# Substitutions in a nanobody against a cystatin-B-like protein from Clarias

A phenylalanine in the N-terminal loop of the target, a cystatin-B-like protein from Clarias, lies among aromatic and aliphatic side chains of the starting nanobody. Nearby, the nanobody's CDR3 reaches across the target's strands.

Target sequence: MASTTVIMFPGMLSSQKDANAAAQQICDKLKFQAEQQAGRKFGIFTAKFYKTHTMGIGIVFIKVHVGGGQYAHLRIYQKQPGDPNPELKGIQYPKTLDDHIVIF

Starting nanobody: QVQLQESGGGLVQAGESLRLSCAASGGTISTYYMGWFRQAPGKEREFVASINWDGSYTYAMDFVKGRFTISRDNSKNTLYLQMNSLKPEDTAVYYCAAIDIESLFSTGPLDFYWGQGTQVTVSS

Folding the sequences together gives this model.
């Protein structure tokens, strides 16, 4: 099944929040997987903003600065808050600072 | 694979109401995020409203807020859009769309399922 447009369900995601230490810890655990999917290594991998699914189903979207004015958006699953084994489910790369975090 | 078919469109006068239906077949929609989109001639398809899998949470864009109400009846495998106080600028083909919530947990891009569309024309 192919999408014909950018899929925007804005009511499904929280407002954007500034990244915190927990968001960075998730990113650190997933850096290698993100690099594999992006096809390059990231010298910078700094969480900047995130959104969660409005119903709290363990899906988090994080905007990560990857250097050179470029960003990646990660879709991440956590079984529970503080999950030691978060899972990377999708990536959008490259993105810009001004790109909105959308459901993907 | 779920297939979606809209109905209930037509020609109406400004200020009148229409109710659109989106019937699903080939699977149940009980785990799906559902939404309505519309596309006016010469414009890109735009988001109108969405509803979560059990109907407990809805969201609508400001340009239809208070006039359009999204709802669902999972026992009938059907999504609805109640459109009140219609304006000529609401003229468009209306599409229903679905995302299976389980696909959020799968690796890779999300798949969206689209209906065929139903025309709504609002005359002044």
């Amino acid at each position: 099944m192919a999408s014909t447009t950018v899929i925007m369900f804005p009511g499904m995601l929280s407002s954007q929040k500034d990244a915190n230490a927990a968001a960075q810890q998730i990113c650190d655990k997933l850096k290698f997987q993100a690099e594999q999917q992006a096809g390059r290594k990231f010298g910078i991998f700094t969480a900047k903003f995130y959104k969660t699914h409005t119903m709290g189903i363990g899906i988090v979207f994080i905007k990560v600065h990857v250097g050179g004015g470029q960003y990646a958006h990660l879709r991440i699953y956590q079984k529970q808050p503080g999950d030691p084994n978060p899972e990377l489910k999708g990536i959008q790369y490259p993105k810009t600072l001004d790109d909105h975090i959308v459901i993907f | 694979q779920v297939q979606l078919q809209e109905s209930g469109g037509g020609l109406v006068q400004a200020g009148e109401s229409l109710r659109l239906s989106c019937a699903a077949s080939g699977g149940t929609i009980s785990t799906y995020y559902m939404g309505w989109f519309r596309q006016a001639p010469g414009k890109e398809r735009e988001f109108v409203a969405s509803i979560n899998w059990d109907g407990s949470y809805t969201y609508a864009m400001d340009f239809v807020k208070g006039r359009f109400t999204i709802s669902r009846d999972n026992s009938k495998n059907t999504l609805y859009l109640q459109m009140n106080s219609l304006k000529p600028e609401d003229t468009a083909v209306y599409y229903c769309a679905a995302i299976d919530i389980e696909s959020l947990f799968s690796t890779g891009p999300l798949d969206f399922y689209w209906g065929q569309g139903t025309q709504v024309t609002v005359s002044s």

All structures and outcomes here come from computation, not experiment. Numbering is sequential along each chain rather than by an antibody scheme. Each trial modifies the incumbent, the best design so far, and is compared with it. Residues belong to the binder unless assigned to the target.

## Trial 1: Arg106 and Ile110

CDR3 receives arginine in place of Ser106, whose backbone hydrogen-bonds to target Arg75, and isoleucine in place of Leu110, which lies against target Arg75 and Phe104. Were the binder to take on both, the predicted result would be improved binding, so both are carried forward.

Arg106 keeps the backbone bond, Ile110 meets target Ile103 and Phe104, and framework Phe37 gains target Met8. The branched isoleucine may fit this hydrophobic patch better, although neither substitution is tested alone.

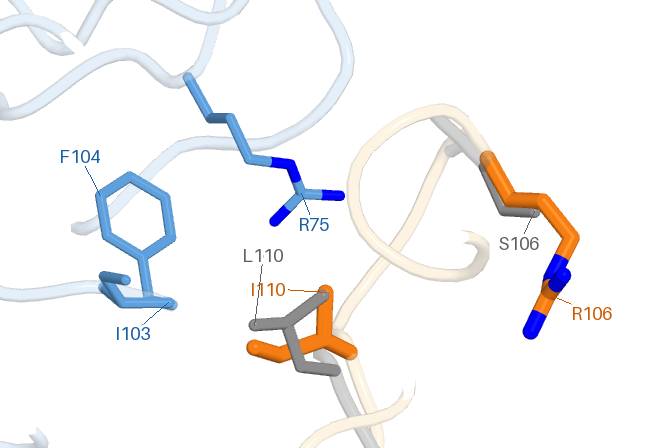
Isoleucine in place of Leu110 and arginine in place of Ser106 near target Arg75, Ile103 and Phe104, with old side chains gray, new ones orange and target residues blue. These views use one predicted model apiece and draw its polar contacts as dashes; the description keeps to bonds found in a majority of the models.

## Trial 2: Asp105 and Asp107

This trial puts aspartate in place of both Phe105 and Thr107. Phe105 covers target Ile57, Ile59 and Tyr77 and bonds through its backbone to target Lys89, while Thr107 only grazes target Leu88 and Lys89. Once this variant is adopted, the binder is expected to bind far more loosely.

No reliable pose emerges. A carboxylate at 105 would plausibly be costly to bury on this nonpolar surface.

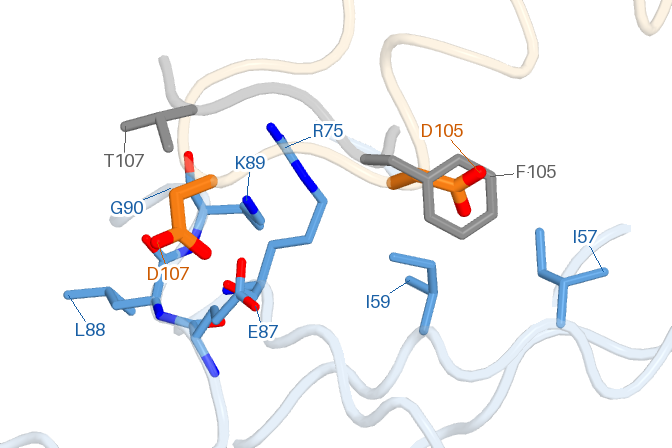
Aspartates at 105 and 107, overlaid on the earlier pose near target Ile57, Ile59 and Lys89.

## Trial 3: Phe33 and Ile104

The variant has phenylalanine in place of CDR1 Tyr33, which contacts target Phe9 and Met12, and isoleucine in place of Leu104, which rests on target Ile59 and bonds through its backbone to target Arg75. Carrying both, the binder is predicted to attach far less firmly.

Its placement is uncertain. Both substitutions are conservative, suggesting that the hydroxyl, the leucine's shape or both matter.

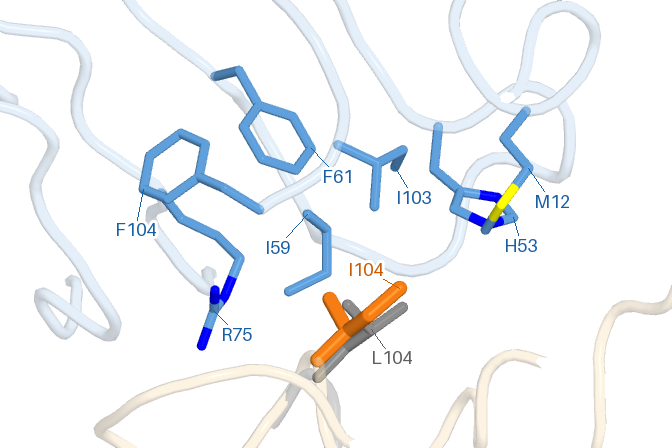
Isoleucine in place of Leu104 near target Ile59, Phe61 and Arg75.

## Trial 4: Arg50 and Leu99

Target Phe9 is the partner of both residues changed here, with arginine in place of CDR2 Ser50 and leucine in place of CDR3 Ile99. According to the prediction, the variant binds worse than the incumbent.

Both new residues touch target Phe9 and Met12, and Arg50 hydrogen-bonds to the backbone of target Pro10 and Gly11, but Tyr59 loses target Gly11. The added contacts may not repay the cost of confining a large, charged side chain.

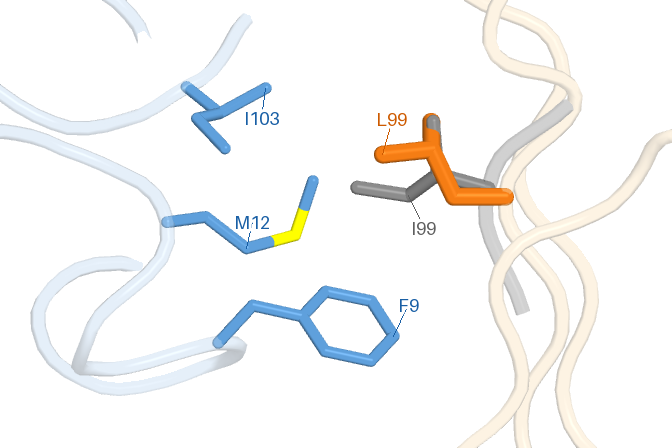
Leucine in place of Ile99 near target Phe9, Met12 and Ile103.

## Trial 5: Phe57 and Asp105

Phenylalanine in place of CDR2 Tyr57, which touches target Gly11 and hydrogen-bonds to its backbone, accompanies aspartate in place of Phe105, which covers target Ile57, Ile59 and Tyr77. Were the binder to take on this pair, a large loss of binding would be expected.

The complex has no dependable pose. Asp105 is shared with trial 2, strengthening suspicion of that charge, though the missing hydroxyl may contribute.

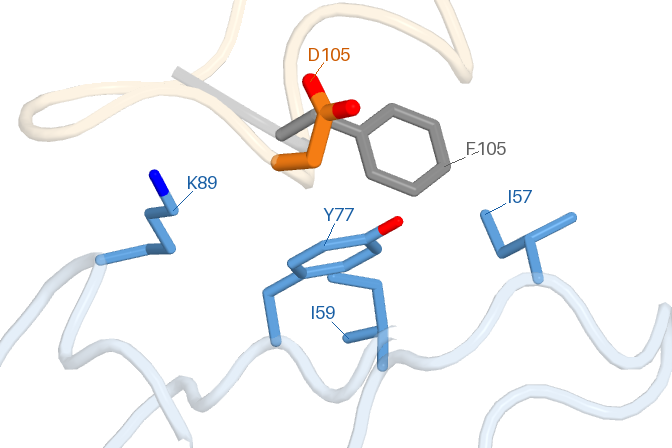
Aspartate in place of Phe105 near target Ile57, Ile59 and Tyr77.

## Trial 6: Ile105 and Asn112

Two CDR3 rings are exchanged, with isoleucine in place of Phe105, on target Ile57, Ile59 and Tyr77, and asparagine in place of Phe112, now on target Met8. Once these are adopted, the modelled binder holds the target more tightly, and this variant becomes the incumbent.

Ile105 gives up target Ile57 but keeps its other partners. Asn112, Phe37 and Ile99 all reach target Ile7, and framework Trp114 hydrogen-bonds to the backbone of target Thr5. Less bulk at 112 may let the target's N-terminal loop settle closer.

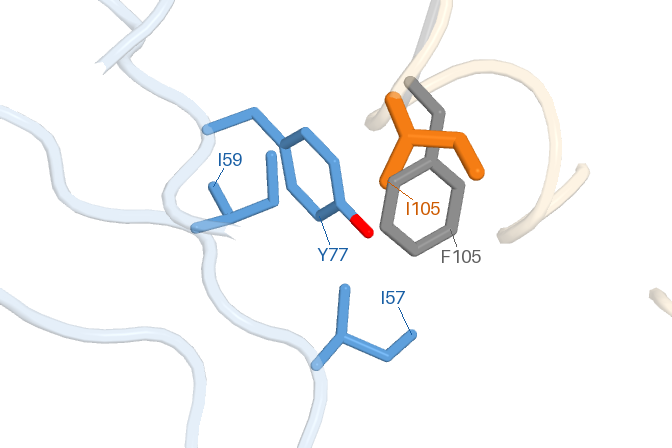
Isoleucine in place of Phe105 near target Ile57, Ile59 and Tyr77.

## Trial 7: Phe57 and Asp104

The substitutions are phenylalanine in place of Tyr57, now against target Met55, and aspartate in place of Leu104, on target Ile59. Carrying them, the binder is expected to attach much less firmly.

No trustworthy pose results. Aspartate probably suits the hydrophobic strand poorly, despite target Arg75 nearby, but Phe57 also appears in trial 5 and cannot be cleared.

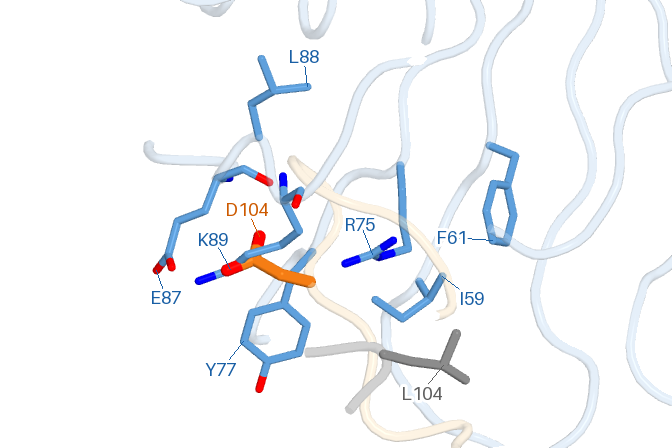
Aspartate in place of Leu104, overlaid on the earlier pose near target Ile59, Phe61 and Arg75.

## Trial 8: Tyr99 and Val110

This variant has tyrosine in place of Ile99, which nestles among target Ile7, Phe9, Met12 and Ile103, and valine in place of Ile110, on target Ile103 and Phe104. According to the prediction, it binds far worse than the incumbent.

The pose is unresolved. Tyrosine may crowd its pocket while the shorter valine underfills the neighbouring one.

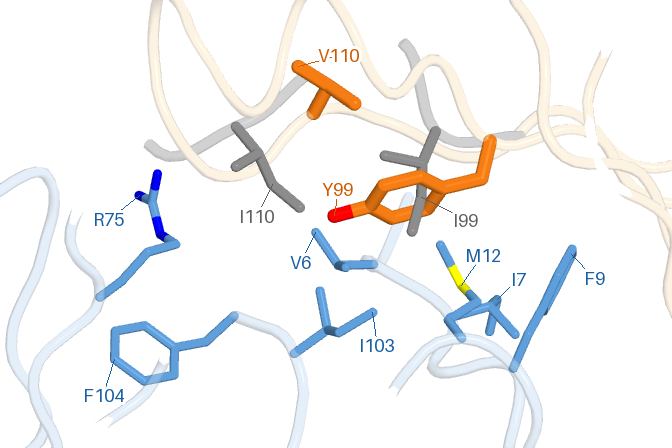
Tyrosine at 99 and valine at 110 near target Phe9, Ile103 and Phe104.

## Trial 9: Pro99 and Asn103

Proline in place of Ile99, within that same hydrophobic cluster, comes with asparagine in place of Ser103, which brushes target Arg75. Were the binder to take on both, predicted binding would fall sharply.

No convincing arrangement is found. Proline offers less reach and no backbone NH, so it may distort the base of CDR3.

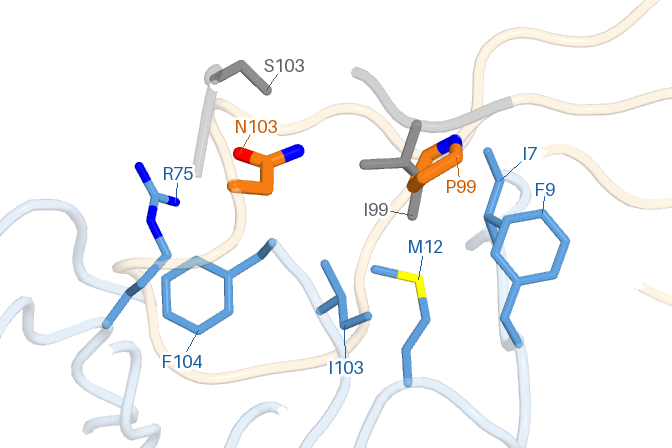
Proline at 99 and asparagine at 103, overlaid on the earlier pose near target Phe9, Met12 and Arg75.

## Trial 10: Phe50 and Val105

The binder receives phenylalanine in place of Ser50, beside target Phe9, and valine in place of Ile105, on target Ile59 and Tyr77. Once this variant is adopted, computed binding is looser.

Both positions keep their partners and Ala97 gains target Phe9, so the contacts leave the loss unexplained. Together with trial 4, it hints that position 50 has little room.

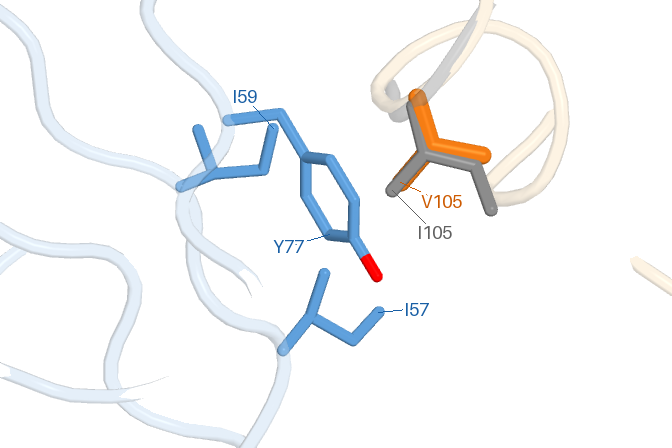
Valine in place of Ile105 near target Ile57, Ile59 and Tyr77.

## Trial 11: Glu108 and Leu110

Glutamate in place of Gly108, whose backbone bonds to target Arg75 and Lys89, is paired with leucine in place of Ile110, on target Ile103 and Phe104. Carrying these, the binder is predicted to attach far less firmly.

It finds no credible pose. Because the starting design accommodates Leu110, glutamate is the likelier cause, perhaps obstructing the close backbone approach that glycine allows.

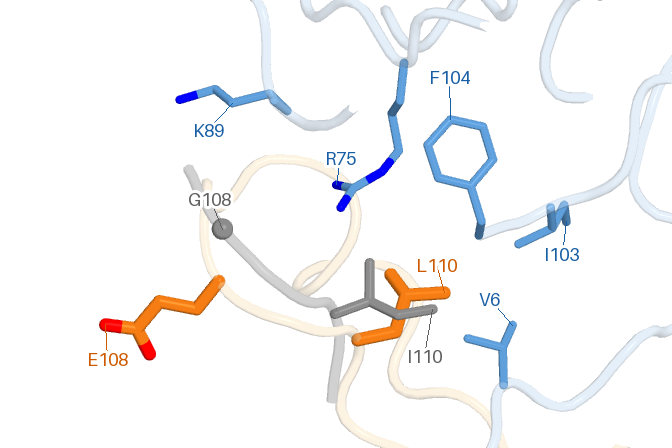
Glutamate at 108 and leucine at 110 near target Arg75, Lys89 and Phe104.

## Trial 12: Arg59 and Tyr104

This trial puts arginine in place of CDR2 Tyr59, on target Pro10, and tyrosine in place of Leu104, on target Ile59. According to the prediction, the variant binds worse than the incumbent.

The pose shifts. Arg59 bonds to the backbone of target Pro10, while Tyr104 moves to target Met8, His53, Ile57 and Ile103, hydrogen-bonding to the histidine. Ile105 trades its backbone bond to target Lys89 for one to target Arg75, and Arg106 loses its own. The larger ring may pull CDR3 out of register.

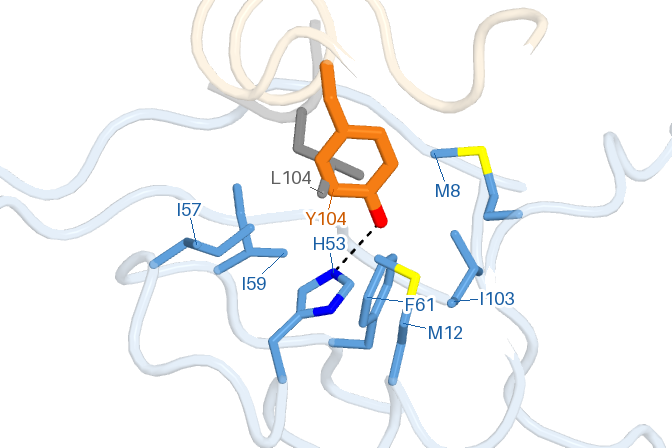
Tyrosine in place of Leu104 near target Met8, His53, Ile57 and Ile59.

## Trial 13: Phe97 and Val99

The base of CDR3 receives phenylalanine in place of Ala97, on target Ile7, and valine in place of Ile99, among target Ile7, Phe9, Met12 and Ile103. Were the binder to take on both, a large loss of binding would be predicted.

Neither new residue holds a consistent contact. Asn52 gains target Met55, but Tyr33 loses target Phe9, Asn112 loses target Ile7, and the Trp114 hydrogen bond disappears. Bulk at 97 may displace the target's N-terminal loop.

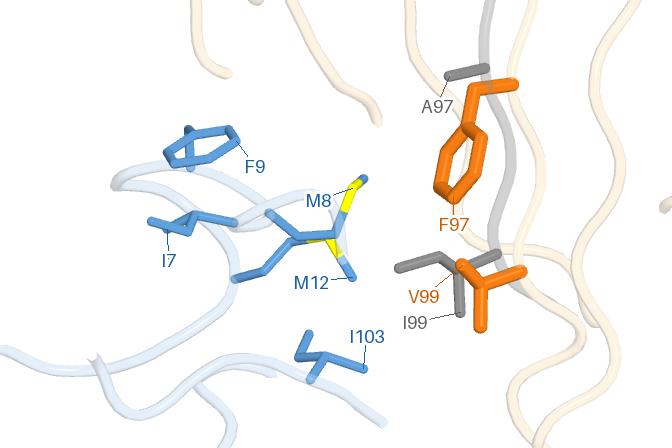
Phenylalanine at 97 and valine at 99 near target Ile7, Phe9 and Met12.

## Trial 14: Tyr99 and Leu105

Tyrosine in place of Ile99, in the cluster around target Phe9, now accompanies leucine in place of Ile105, on target Ile59 and Tyr77. Once this variant is adopted, the binder is expected to bind more loosely.

Leu105 preserves the existing contacts. Tyr99 bonds to target His53 but gives up target Ile7 and Met12, and Trp114 loses target Thr5, suggesting a poorer fit for the ring. The milder loss than in trial 8 hints that Val110 contributes there.

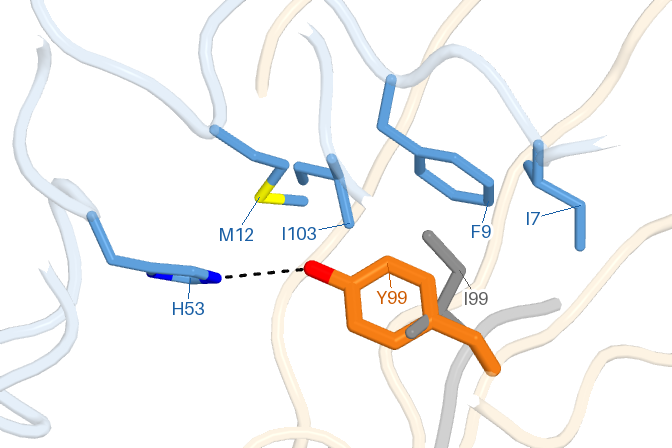
Tyrosine in place of Ile99 near target Phe9, His53 and Ile103.

## Trial 15: Leu101 and Ser112

CDR3 receives leucine in place of Ile101, on target Ile57, and serine in place of Asn112, on target Ile7. Carrying both, the binder is predicted to attach more firmly, making this the incumbent.

Leu101 only skims target Met12, His53 and Ile57, and Ser112 scarcely reaches target Ile7. These lighter contacts do not explain the gain, which might reflect a less strained loop.

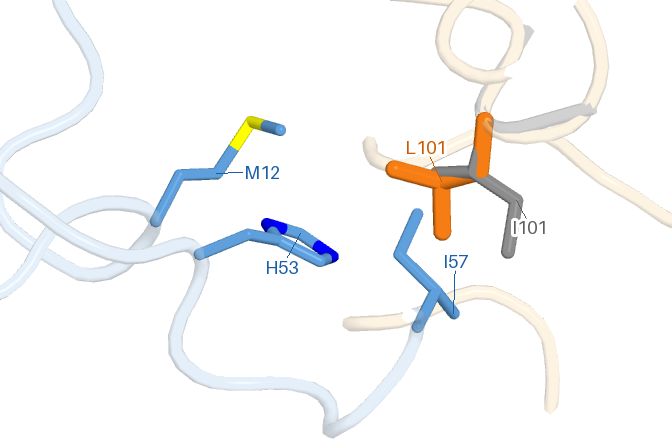
Leucine in place of Ile101 near target Met12, His53 and Ile57.

## Trial 16: Leu34 and Met110

The variant has leucine in place of CDR1 Met34, marginally touching target Phe9, and methionine in place of Ile110, on target Ile103 and Phe104. According to the prediction, it binds far worse than the incumbent.

Both positions retain their partners, while Ala97 gains target Phe9 and Ile99 loses target Ile103. So small a rearrangement hardly explains the loss. Flexible methionine may brace the patch poorly, or Leu34 may disturb the nanobody's core.

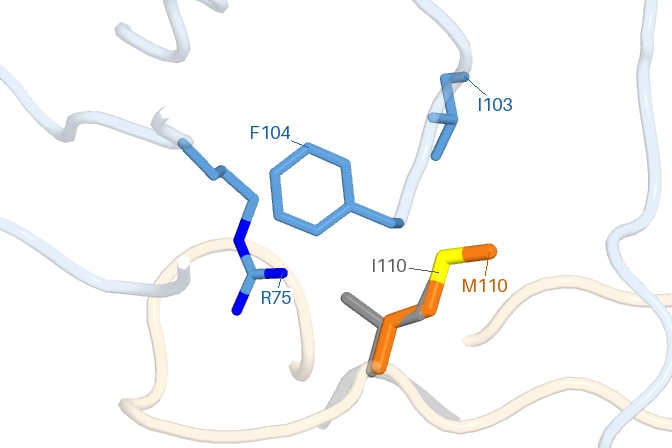
Methionine in place of Ile110 near target Arg75, Ile103 and Phe104.

## Trial 17: Phe101 and Ser110

Phenylalanine in place of Leu101, lightly touching target Met12, His53 and Ile57, comes with serine in place of Ile110, on target Ile103 and Phe104. Were the binder to take on both, expected binding would drop steeply.

No pose is well supported. Serine probably leaves the hydrophobic patch uncovered, and the ring at 101 may add crowding.

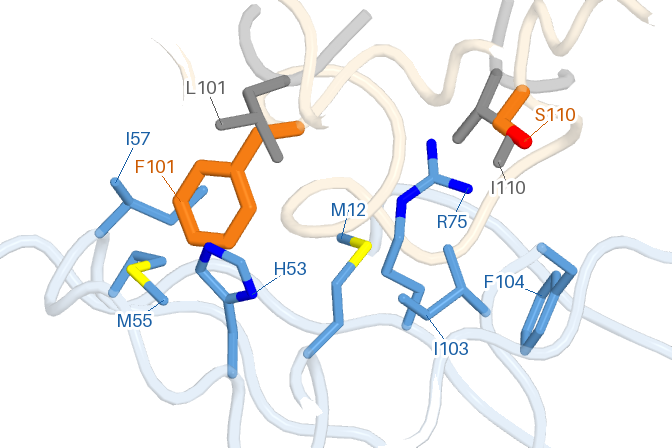
Phenylalanine at 101 and serine at 110, overlaid on the earlier pose near target His53, Ile103 and Phe104.

## The resulting design

The best design comes from trial 15 and differs from the start by Leu101, Ile105, Arg106, Ile110 and Ser112. It is predicted to bind far better than the starting nanobody, with moderate confidence in the interface.

Final sequence: QVQLQESGGGLVQAGESLRLSCAASGGTISTYYMGWFRQAPGKEREFVASINWDGSYTYAMDFVKGRFTISRDNSKNTLYLQMNSLKPEDTAVYYCAAIDLESLIRTGPIDSYWGQGTQVTVSS

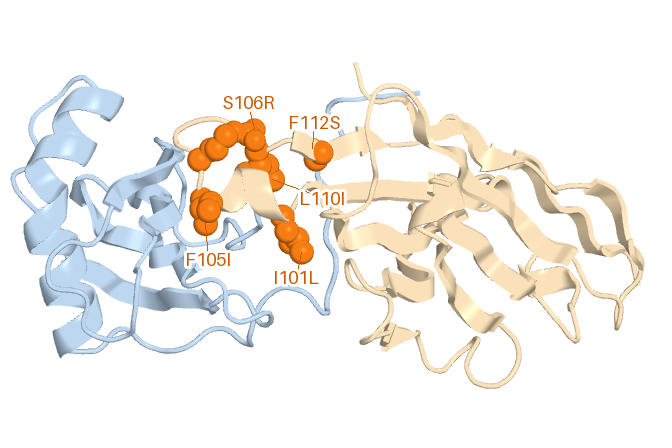
The final complex, with the target pale blue, the binder pale orange and side chains that differ from the start as orange spheres.

## What the target wants from a binder

The predictions favor a hydrophobic cradle for the target's N-terminal loop. Tyr33, Phe37, Phe47 and Ile99 surround target Phe9, with small residues at 50 and 97. Tyr57 and Tyr59 cover target Met55 and Pro10, and Trp114 holds target Thr5 and Ile7.

Along CDR3, they favor medium aliphatic side chains: Leu104 and Ile105 over target Ile59, and Ile110 against target Ile103 and Phe104. The backbone at 104, 105, 106 and Gly108 supplies hydrogen bonds to target Arg75 and Lys89. Leucine at 101 and a small polar residue at 112 suffice despite little contact.

Because every trial pairs substitutions, preferences at single positions remain inferences. With that limit, the predictions argue against acidic residues at 104, 105 and 108, bulk at 50 and 97, phenylalanine at 33 or 57, and replacing the isoleucine at 99 or 110.